Mutating an antibody Fv against a Moritella pilin

The target was a pilin from an unclassified Moritella, possibly a single domain of the full protein.

Target sequence: MSTIIKTSAILGMVVLGGVYFGKPAYESYQITKALTQPINFGETLLPQIDKLIADYDYFPTTEDIAKAGINSSKIPMVAYISSTGDTLNIEGQLKLVLINDGIAPELINQKVIFVKDSNGEWSCSMTVEEQYRPTNCSINPPQQPVYVG

Starting Fv: VH: DVQLQESGPSLVKPSQTLSLTCSVTGDSIDSGPWSWIRKFPGNRLEYMGYVTFFDHTHYNPSLKSRISITRDTSKNQYYLDLNSVTTEDTATYYCANRARSYWGQGTLVTVSA VL: DIVLTQSPATLSVTPGNSVSLSCRASQSVKRYLHWYQQKSHESPRLLIKYASQRMSGIPSRFRGRGRGTRFRLSINSVETEDFGMYFCQQRYNGSYTFGGGTKLEIK

Here is the predicted structure of the unmutated complex.
Amino acid sequence: MSTIIKTSAILGMVVLGGVYFGKPAYESYQITKALTQPINFGETLLPQIDKLIADYDYFPTTEDIAKAGINSSKIPMVAYISSTGDTLNIEGQLKLVLINDGIAPELINQKVIFVKDSNGEWSCSMTVEEQYRPTNCSINPPQQPVYVG
Amino acid sequence: DVQLQESGPSLVKPSQTLSLTCSVTGDSIDSGPWSWIRKFPGNRLEYMGYVTFFDHTHYNPSLKSRISITRDTSKNQYYLDLNSVTTEDTATYYCANRARSYWGQGTLVTVSA
Amino acid sequence: DIVLTQSPATLSVTPGNSVSLSCRASQSVKRYLHWYQQKSHESPRLLIKYASQRMSGIPSRFRGRGRGTRFRLSINSVETEDFGMYFCQQRYNGSYTFGGGTKLEIK
């Protein structure tokens, strides 16, 4: 028996055999709302990344970001930050990888990915299923790994 | 005030290795990419390559089998080694910081028997 | 290799007049095109990076524009200190080449 029967019947919400009535919409909203934290945190990093690009004349590597003191220690939902920087260009991606436990299953190990394009413009993308993506970060990541999915 | 100064031999024999030093004062070589550029007779410029803080390097493909760029943080210097030189390597060699546009004065290296 | 063709090879101008220097790439370099100035017996100086971003301390009479394969450097009201060589450089995807240069000289 799951925790399904923990509440009195509240206005037509009833759990029968693990089936939830009315919960899917609320759960979807909660998943989307939870993504606000990592998106807002990532947005606060972008000016710092831009400063590193100006100083180095390339998109910073994961090592450069760590040297600058940029990390996810104050944002529990984000396990770590990585970069696609390879010292060649000012284009790149800043990736916030979500934790693998203690969050909604739909968010486990997913990524919020900030992309700086060849025009110098930032955009927000993520690997989370499209139905859960907030409107300010709803696009697909630029490239999907062929070998790892 | 940041200054870059090239040093090394002004004459190198064919088939030998050309070795140059760039000494940096007024800034740490830990800040951004450090590069070598050369200017041939006739005013043609060639970008040779760079090295970064974590020793990432990138070399001009035309030189990749002959070039090495290294650094020594304790001396605040970085280096160019160009192997198997020919008379076509005669040029003025510059060290430079790519991001901040600091350049050395240049040093003429003649490759001659 | 990406070839950069600069034109004209020599440009004669009376101080006070304006000029425009051309740089054409053999394939797109997006906006990763930079402009350098080199005066006699001096080291090159970066004027403009990423097609249009003027470096600190560079006078506003220098303006760059373009993207893809066609780029121009404009010098409004040329001053006597502006005479010398001008080079374009591309730094696209680890490819680094210079143009052949334009000599700006007094008419």

The site centred on Asp55, Tyr56, Asp57 and Tyr58. It extended to the helical residues Glu63, Asp64 and Lys67, and to loops bearing Thr87 through Glu91, Ser118, Asn119 and Tyr147. Binder residues are labelled VH or VL, and unlabelled residues belong to the target. Numbering is sequential along each chain rather than following an antibody scheme.

Every structure and binding outcome here was computed, not measured. Each design was made from, and compared with, the best so far, called the reference.

1. Versus the reference, VH P33Y+F54Y was predicted to bind far worse. VH Pro33 had rested against Tyr56 and Tyr58, and VH Phe54 against Glu63. The variant could not be placed reliably on the target, so its contacts were unknown, and the reference stood.

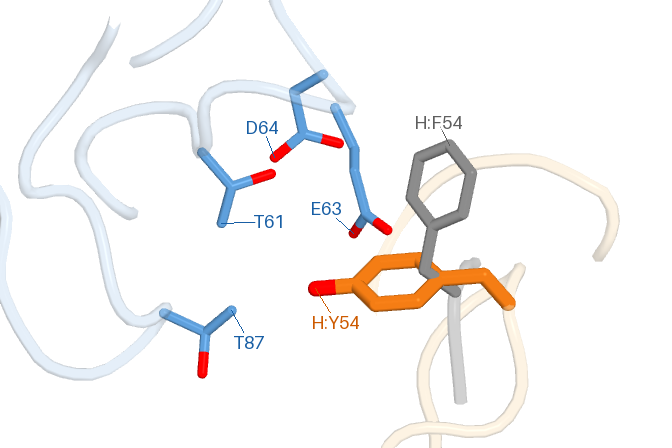
VH F54Y laid onto the earlier pose near Glu63 and Asp64, with the old side chain gray, the new one orange and target residues blue. The close-ups each come from a single predicted structure, whose polar contacts are dashed; only those that persist from model to model count as bonds in the text.

2. For VH P33Y+A99S, the likely result was much worse binding. VH Ala99 had lain against Tyr56 and Asp57, and again no dependable complex emerged. Both designs so far contained VH Tyr33, suggesting that a large ring fitted poorly in the compact proline's place, although this mutation was never tested alone.

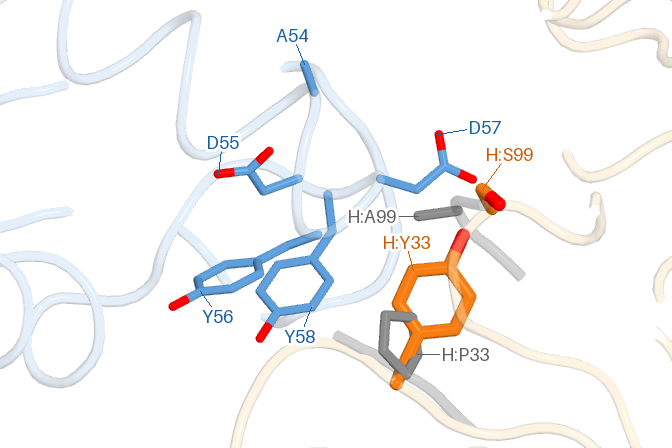
VH P33Y+A99S laid onto the earlier pose beside Tyr56, Asp57 and Tyr58.

3. In the VH H56R+R98K variant, modelled binding was stronger than in the reference. VH His56 had leaned on Thr87, whereas the longer, positive arginine formed a salt bridge with Asp64 and a hydrogen bond with Tyr58. VH Lys98 preserved its predecessor's salt bridge and backbone hydrogen bond to Asp57. Nearby, VH Asp30 gained a salt bridge with Lys67, and VH Thr52 a hydrogen bond with Tyr58. Both mutations were carried forward.

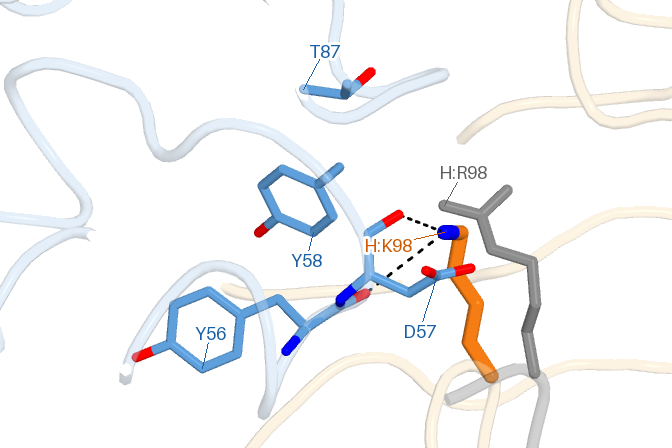
VH R98K beside Tyr56, Asp57 and Tyr58.

4. The VH K98N variant, set against the reference, was a far weaker predicted binder. It yielded no trustworthy pose. Arginine and lysine had both paired with Asp57, so the shorter, neutral asparagine probably lacked the necessary reach or charge.

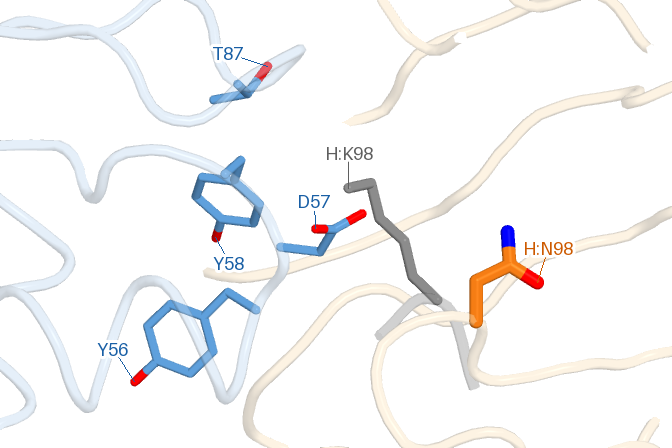
VH K98N laid onto the earlier pose near Asp57 and Tyr58.

5. Computed affinity for VH F54T + VL Y96F declined from the reference. VH Phe54 had covered Glu63 and Lys67, which the small threonine only grazed. VL Phe96 still met Leu88 but lacked the hydroxyl to bond with its backbone. The links from VH Asp30 to Lys67 and from VH Thr52 to Tyr58 also disappeared. Either mutation could have been responsible.

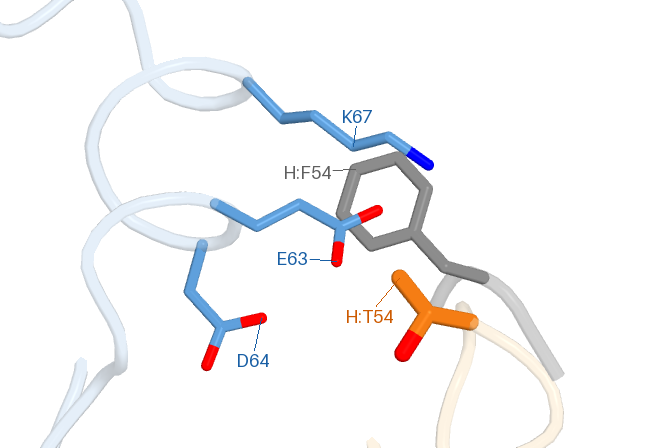
VH F54T near Glu63, Asp64 and Lys67.

6. Versus the reference, VL Y32F+Y50L was expected to bind far worse. VL Tyr32 had hydrogen-bonded to Glu91, and VL Tyr50 to Asp57, while both touched Ile90. No reliable arrangement was found for the variant. Neither replacement could donate a side-chain hydrogen bond to a carboxylate, a plausible cause of the decline.

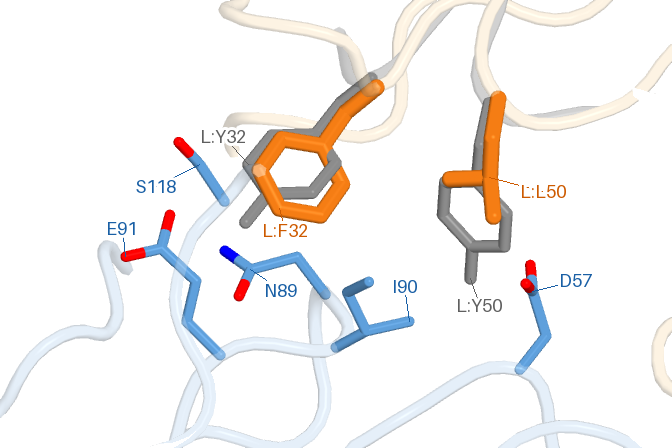
VL Y32F+Y50L laid onto the earlier pose near Asp57, Ile90 and Glu91.

7. For VH G32S, the likely result was better binding. The glycine had brushed Tyr56, and the serine merely brushed Asp55. VH Arg56 gained a hydrogen bond to Thr61, while VH Tyr50 lost contact with Tyr58 and VL Tyr96 its packing against Leu88. These contacts did not clearly explain the gain, though serine may have steadied the loop. This design became the reference.

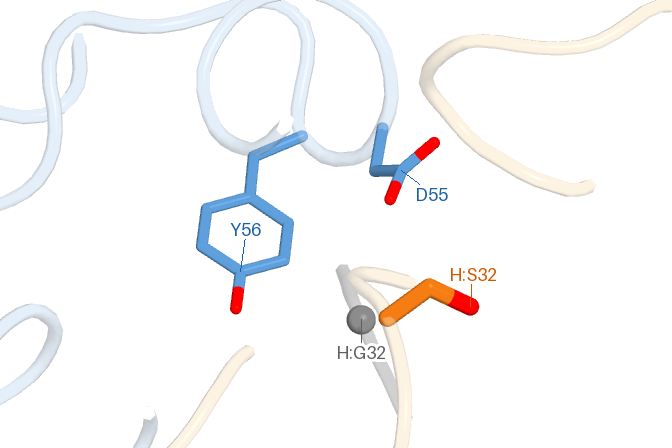
VH G32S beside Asp55 and Tyr56.

8. In the VH H58L variant, modelled binding was about as strong as in the reference. The histidine had lain against Leu88, which the leucine scarcely reached. VH Ala99 gained contact with Asp55, while VH Arg100 lost its salt bridge to that residue. The position appeared to tolerate leucine, but the mutation was not retained.

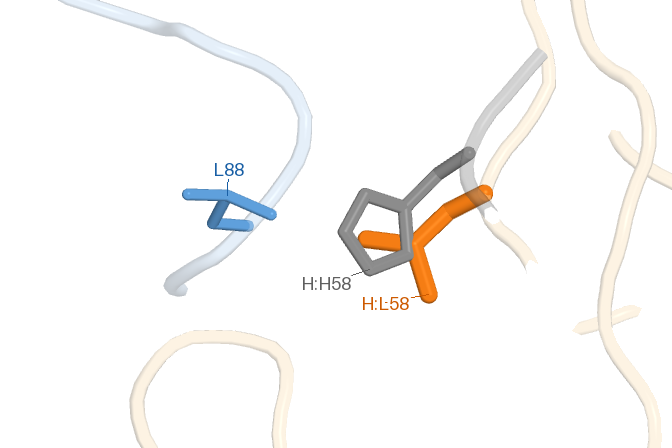
VH H58L next to Leu88.

9. The VH D30K variant, set against the reference, was a far weaker predicted binder. The aspartate had formed a salt bridge with Lys67, and without it no credible pose was obtained. Reversing the charge presumably replaced attraction with repulsion.

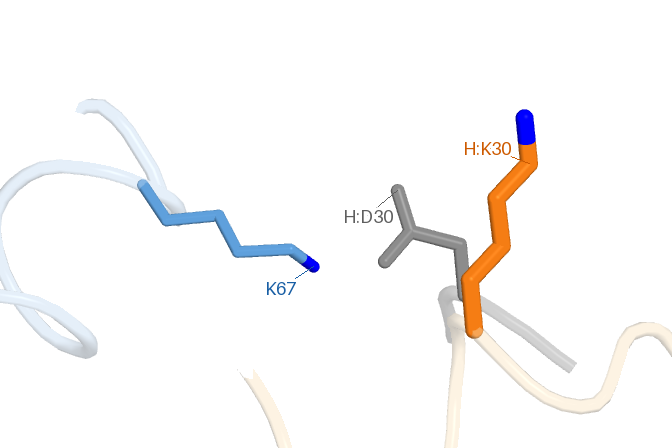
VH D30K near Lys67.

10. Computed affinity for VH D30S + VL R31V fell far below the reference. Neutral VH Ser30 lost the salt bridge and hardly met Lys67. VL Val31 touched Ser118, whereas the arginine had lain against Asn119. VH Pro33 also left Tyr58, and a new salt bridge from VH Arg56 to Glu63 did not compensate. The result fitted a need for negative charge at VH 30, without excluding a cost from the valine.

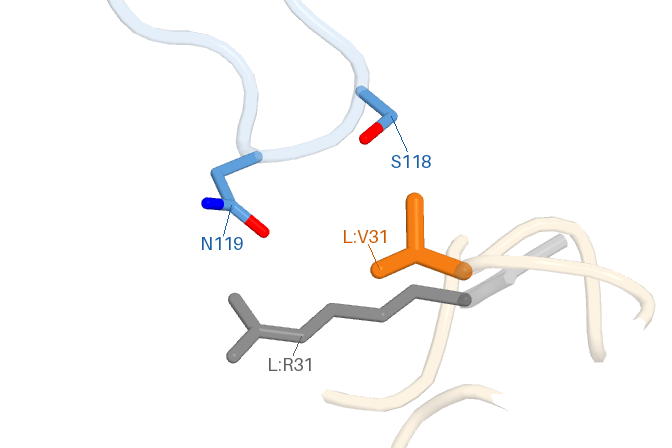
VL R31V beside Ser118 and Asn119.

11. Versus the reference, VH T52V+F54K was predicted to bind worse. VH Val52 met Tyr58 and Thr87 but could not reproduce the threonine's hydrogen bond to Tyr58. VH Lys54 touched Glu63 without forming a salt bridge, and gave up the phenylalanine's contact with Lys67. Neighbouring contacts shifted too, with VH Tyr50 losing a hydrogen bond to Thr87. A positive charge facing this mixed-charge helix brought no evident benefit.

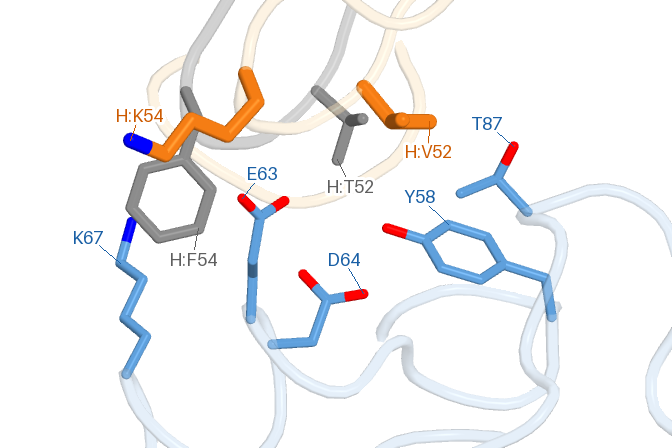
VH T52V+F54K among Tyr58, Glu63, Lys67 and Thr87.

12. For VH R56H + VL S95T, the likely result was worse binding. Restoring the histidine removed the arginine's bonds to Thr61 and Asp64, leaving only glancing contact with Glu63 and Thr87. VH Tyr50 again lost a hydrogen bond to Thr87. Neither residue at VL 95 engaged the target consistently, so the VH reversion was the more probable cause.

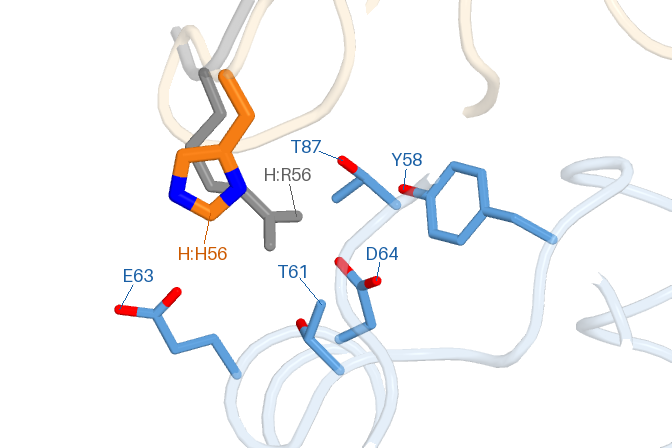
VH R56H near Thr61, Glu63, Asp64 and Thr87.

13. In the VH F53P + VL G94K variant, modelled binding was stronger than in the reference. VH Phe53 had contacted Tyr56 and Lys67, whereas the proline only skimmed Tyr58 and Lys67. VL Gly94 had hardly reached Leu88, but the lysine lay against both Leu88 and Tyr147 and hydrogen-bonded to Tyr147 through its backbone. VH Ser32 settled against Tyr56 and VH Tyr50 against Tyr58, although hydrogen bonds from VH Tyr50, VH Thr52 and VH Arg56 were lost. The enlarged VL contact offered a plausible explanation, but neither mutation was isolated. Both were carried forward.

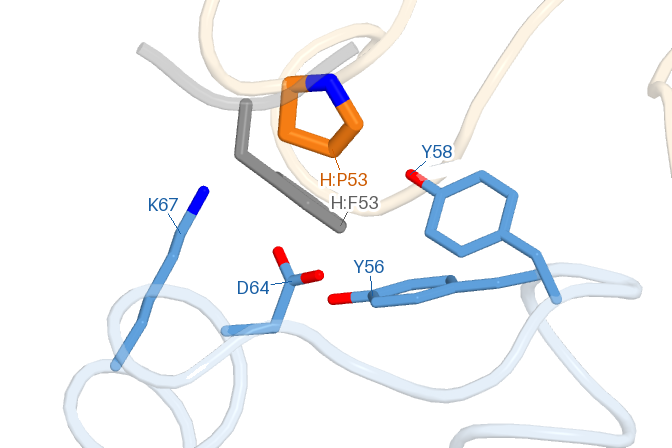
VH F53P near Tyr56, Tyr58 and Lys67.

14. The VH R56T + VL R31L variant, set against the reference, was a far weaker predicted binder. VH Arg56 by now rested on Thr87, which the shorter threonine scarcely touched. VL Leu31 stayed against Asn119 but lost the arginine's hydrogen bond to its backbone and the contact with Ser118. Removing both positive charges may also have weakened attraction to this acidic surface.

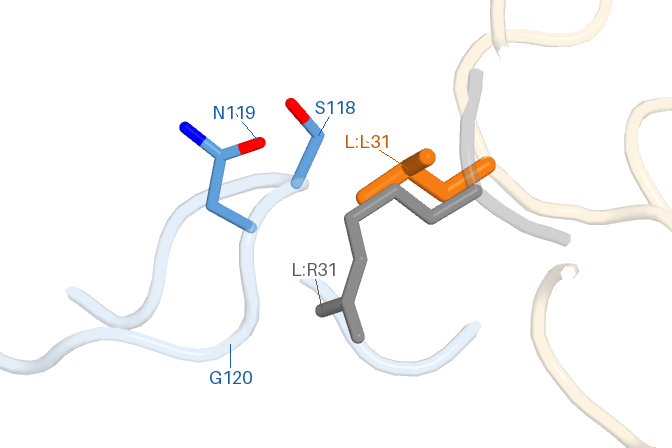
VL R31L beside Ser118, Asn119 and Gly120.

15. Computed affinity for VH R100H + VL H34N fell far below the reference. VH Arg100 and VL His34 had only grazed Asp55 and Asp57, respectively, and their replacements made no lasting target contact. Elsewhere, VH Tyr50, VH Thr52 and VH Phe54 lost packing, while VL Tyr32 and VL Tyr96 gained contacts. The small direct losses did not explain so large a decline, and the original residues may have supported the surrounding loops.

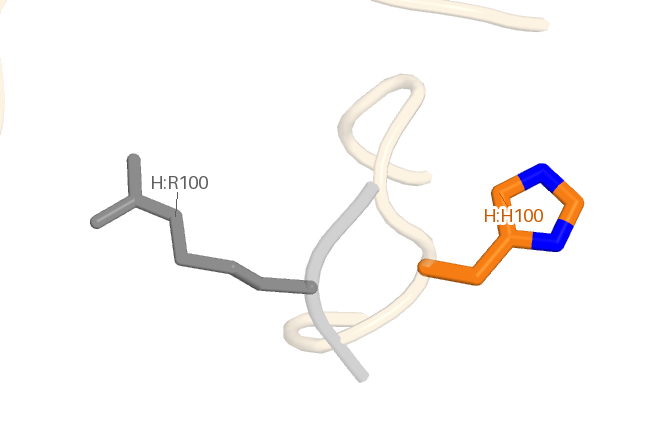
VH R100H, with the old binder laid onto the new pose and no target residue close enough to be drawn.

The best design overall was design 13, carrying VH G32S+F53P+H56R+R98K + VL G94K. It was predicted to bind far better than the starting Fv, with a confidently modelled interface.

Final Fv: VH: DVQLQESGPSLVKPSQTLSLTCSVTGDSIDSSPWSWIRKFPGNRLEYMGYVTPFDRTHYNPSLKSRISITRDTSKNQYYLDLNSVTTEDTATYYCANKARSYWGQGTLVTVSA VL: DIVLTQSPATLSVTPGNSVSLSCRASQSVKRYLHWYQQKSHESPRLLIKYASQRMSGIPSRFRGRGRGTRFRLSINSVETEDFGMYFCQQRYNKSYTFGGGTKLEIK

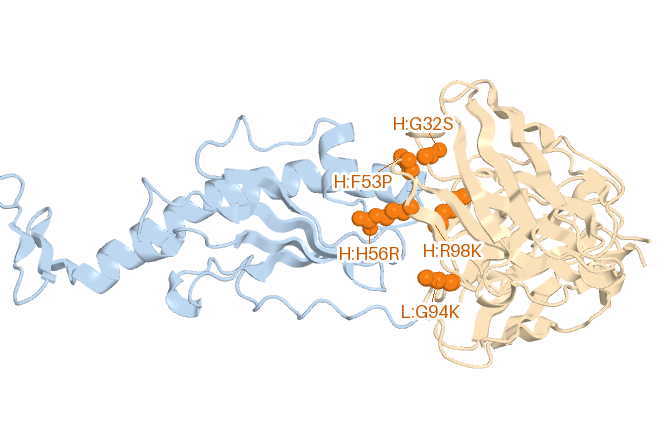
The final complex, with the target pale blue, the binder pale orange and side chains that differ from the start shown as orange spheres.

The predictions favored complementary charges at the core of this site. Asp57 was best served by a long, positive side chain at VH 98, alongside VL Arg91 and VL Tyr50. Lys67 called for an acidic partner at VH 30, and Glu91 was met by VL Lys30 and VL Tyr32. Serine was preferred to glycine at VH 32, beside Tyr56.

Evidence from paired mutations was less direct. It favored compact VH Pro33 against Tyr56 and Tyr58, aromatic VH Phe54 across the helix, and arginine at VH 56 and VL 31. It also favored VH Pro53 together with VL Lys94, whose long side chain reached Leu88 and Tyr147.

The changes to avoid, on these predictions, were reversing the charge at VH 30 and placing a short, neutral residue at VH 98. Adding bulk at VH 33, removing the hydrogen-bonding VL tyrosines, and replacing VH Arg100 together with VL His34 also appeared unfavorable.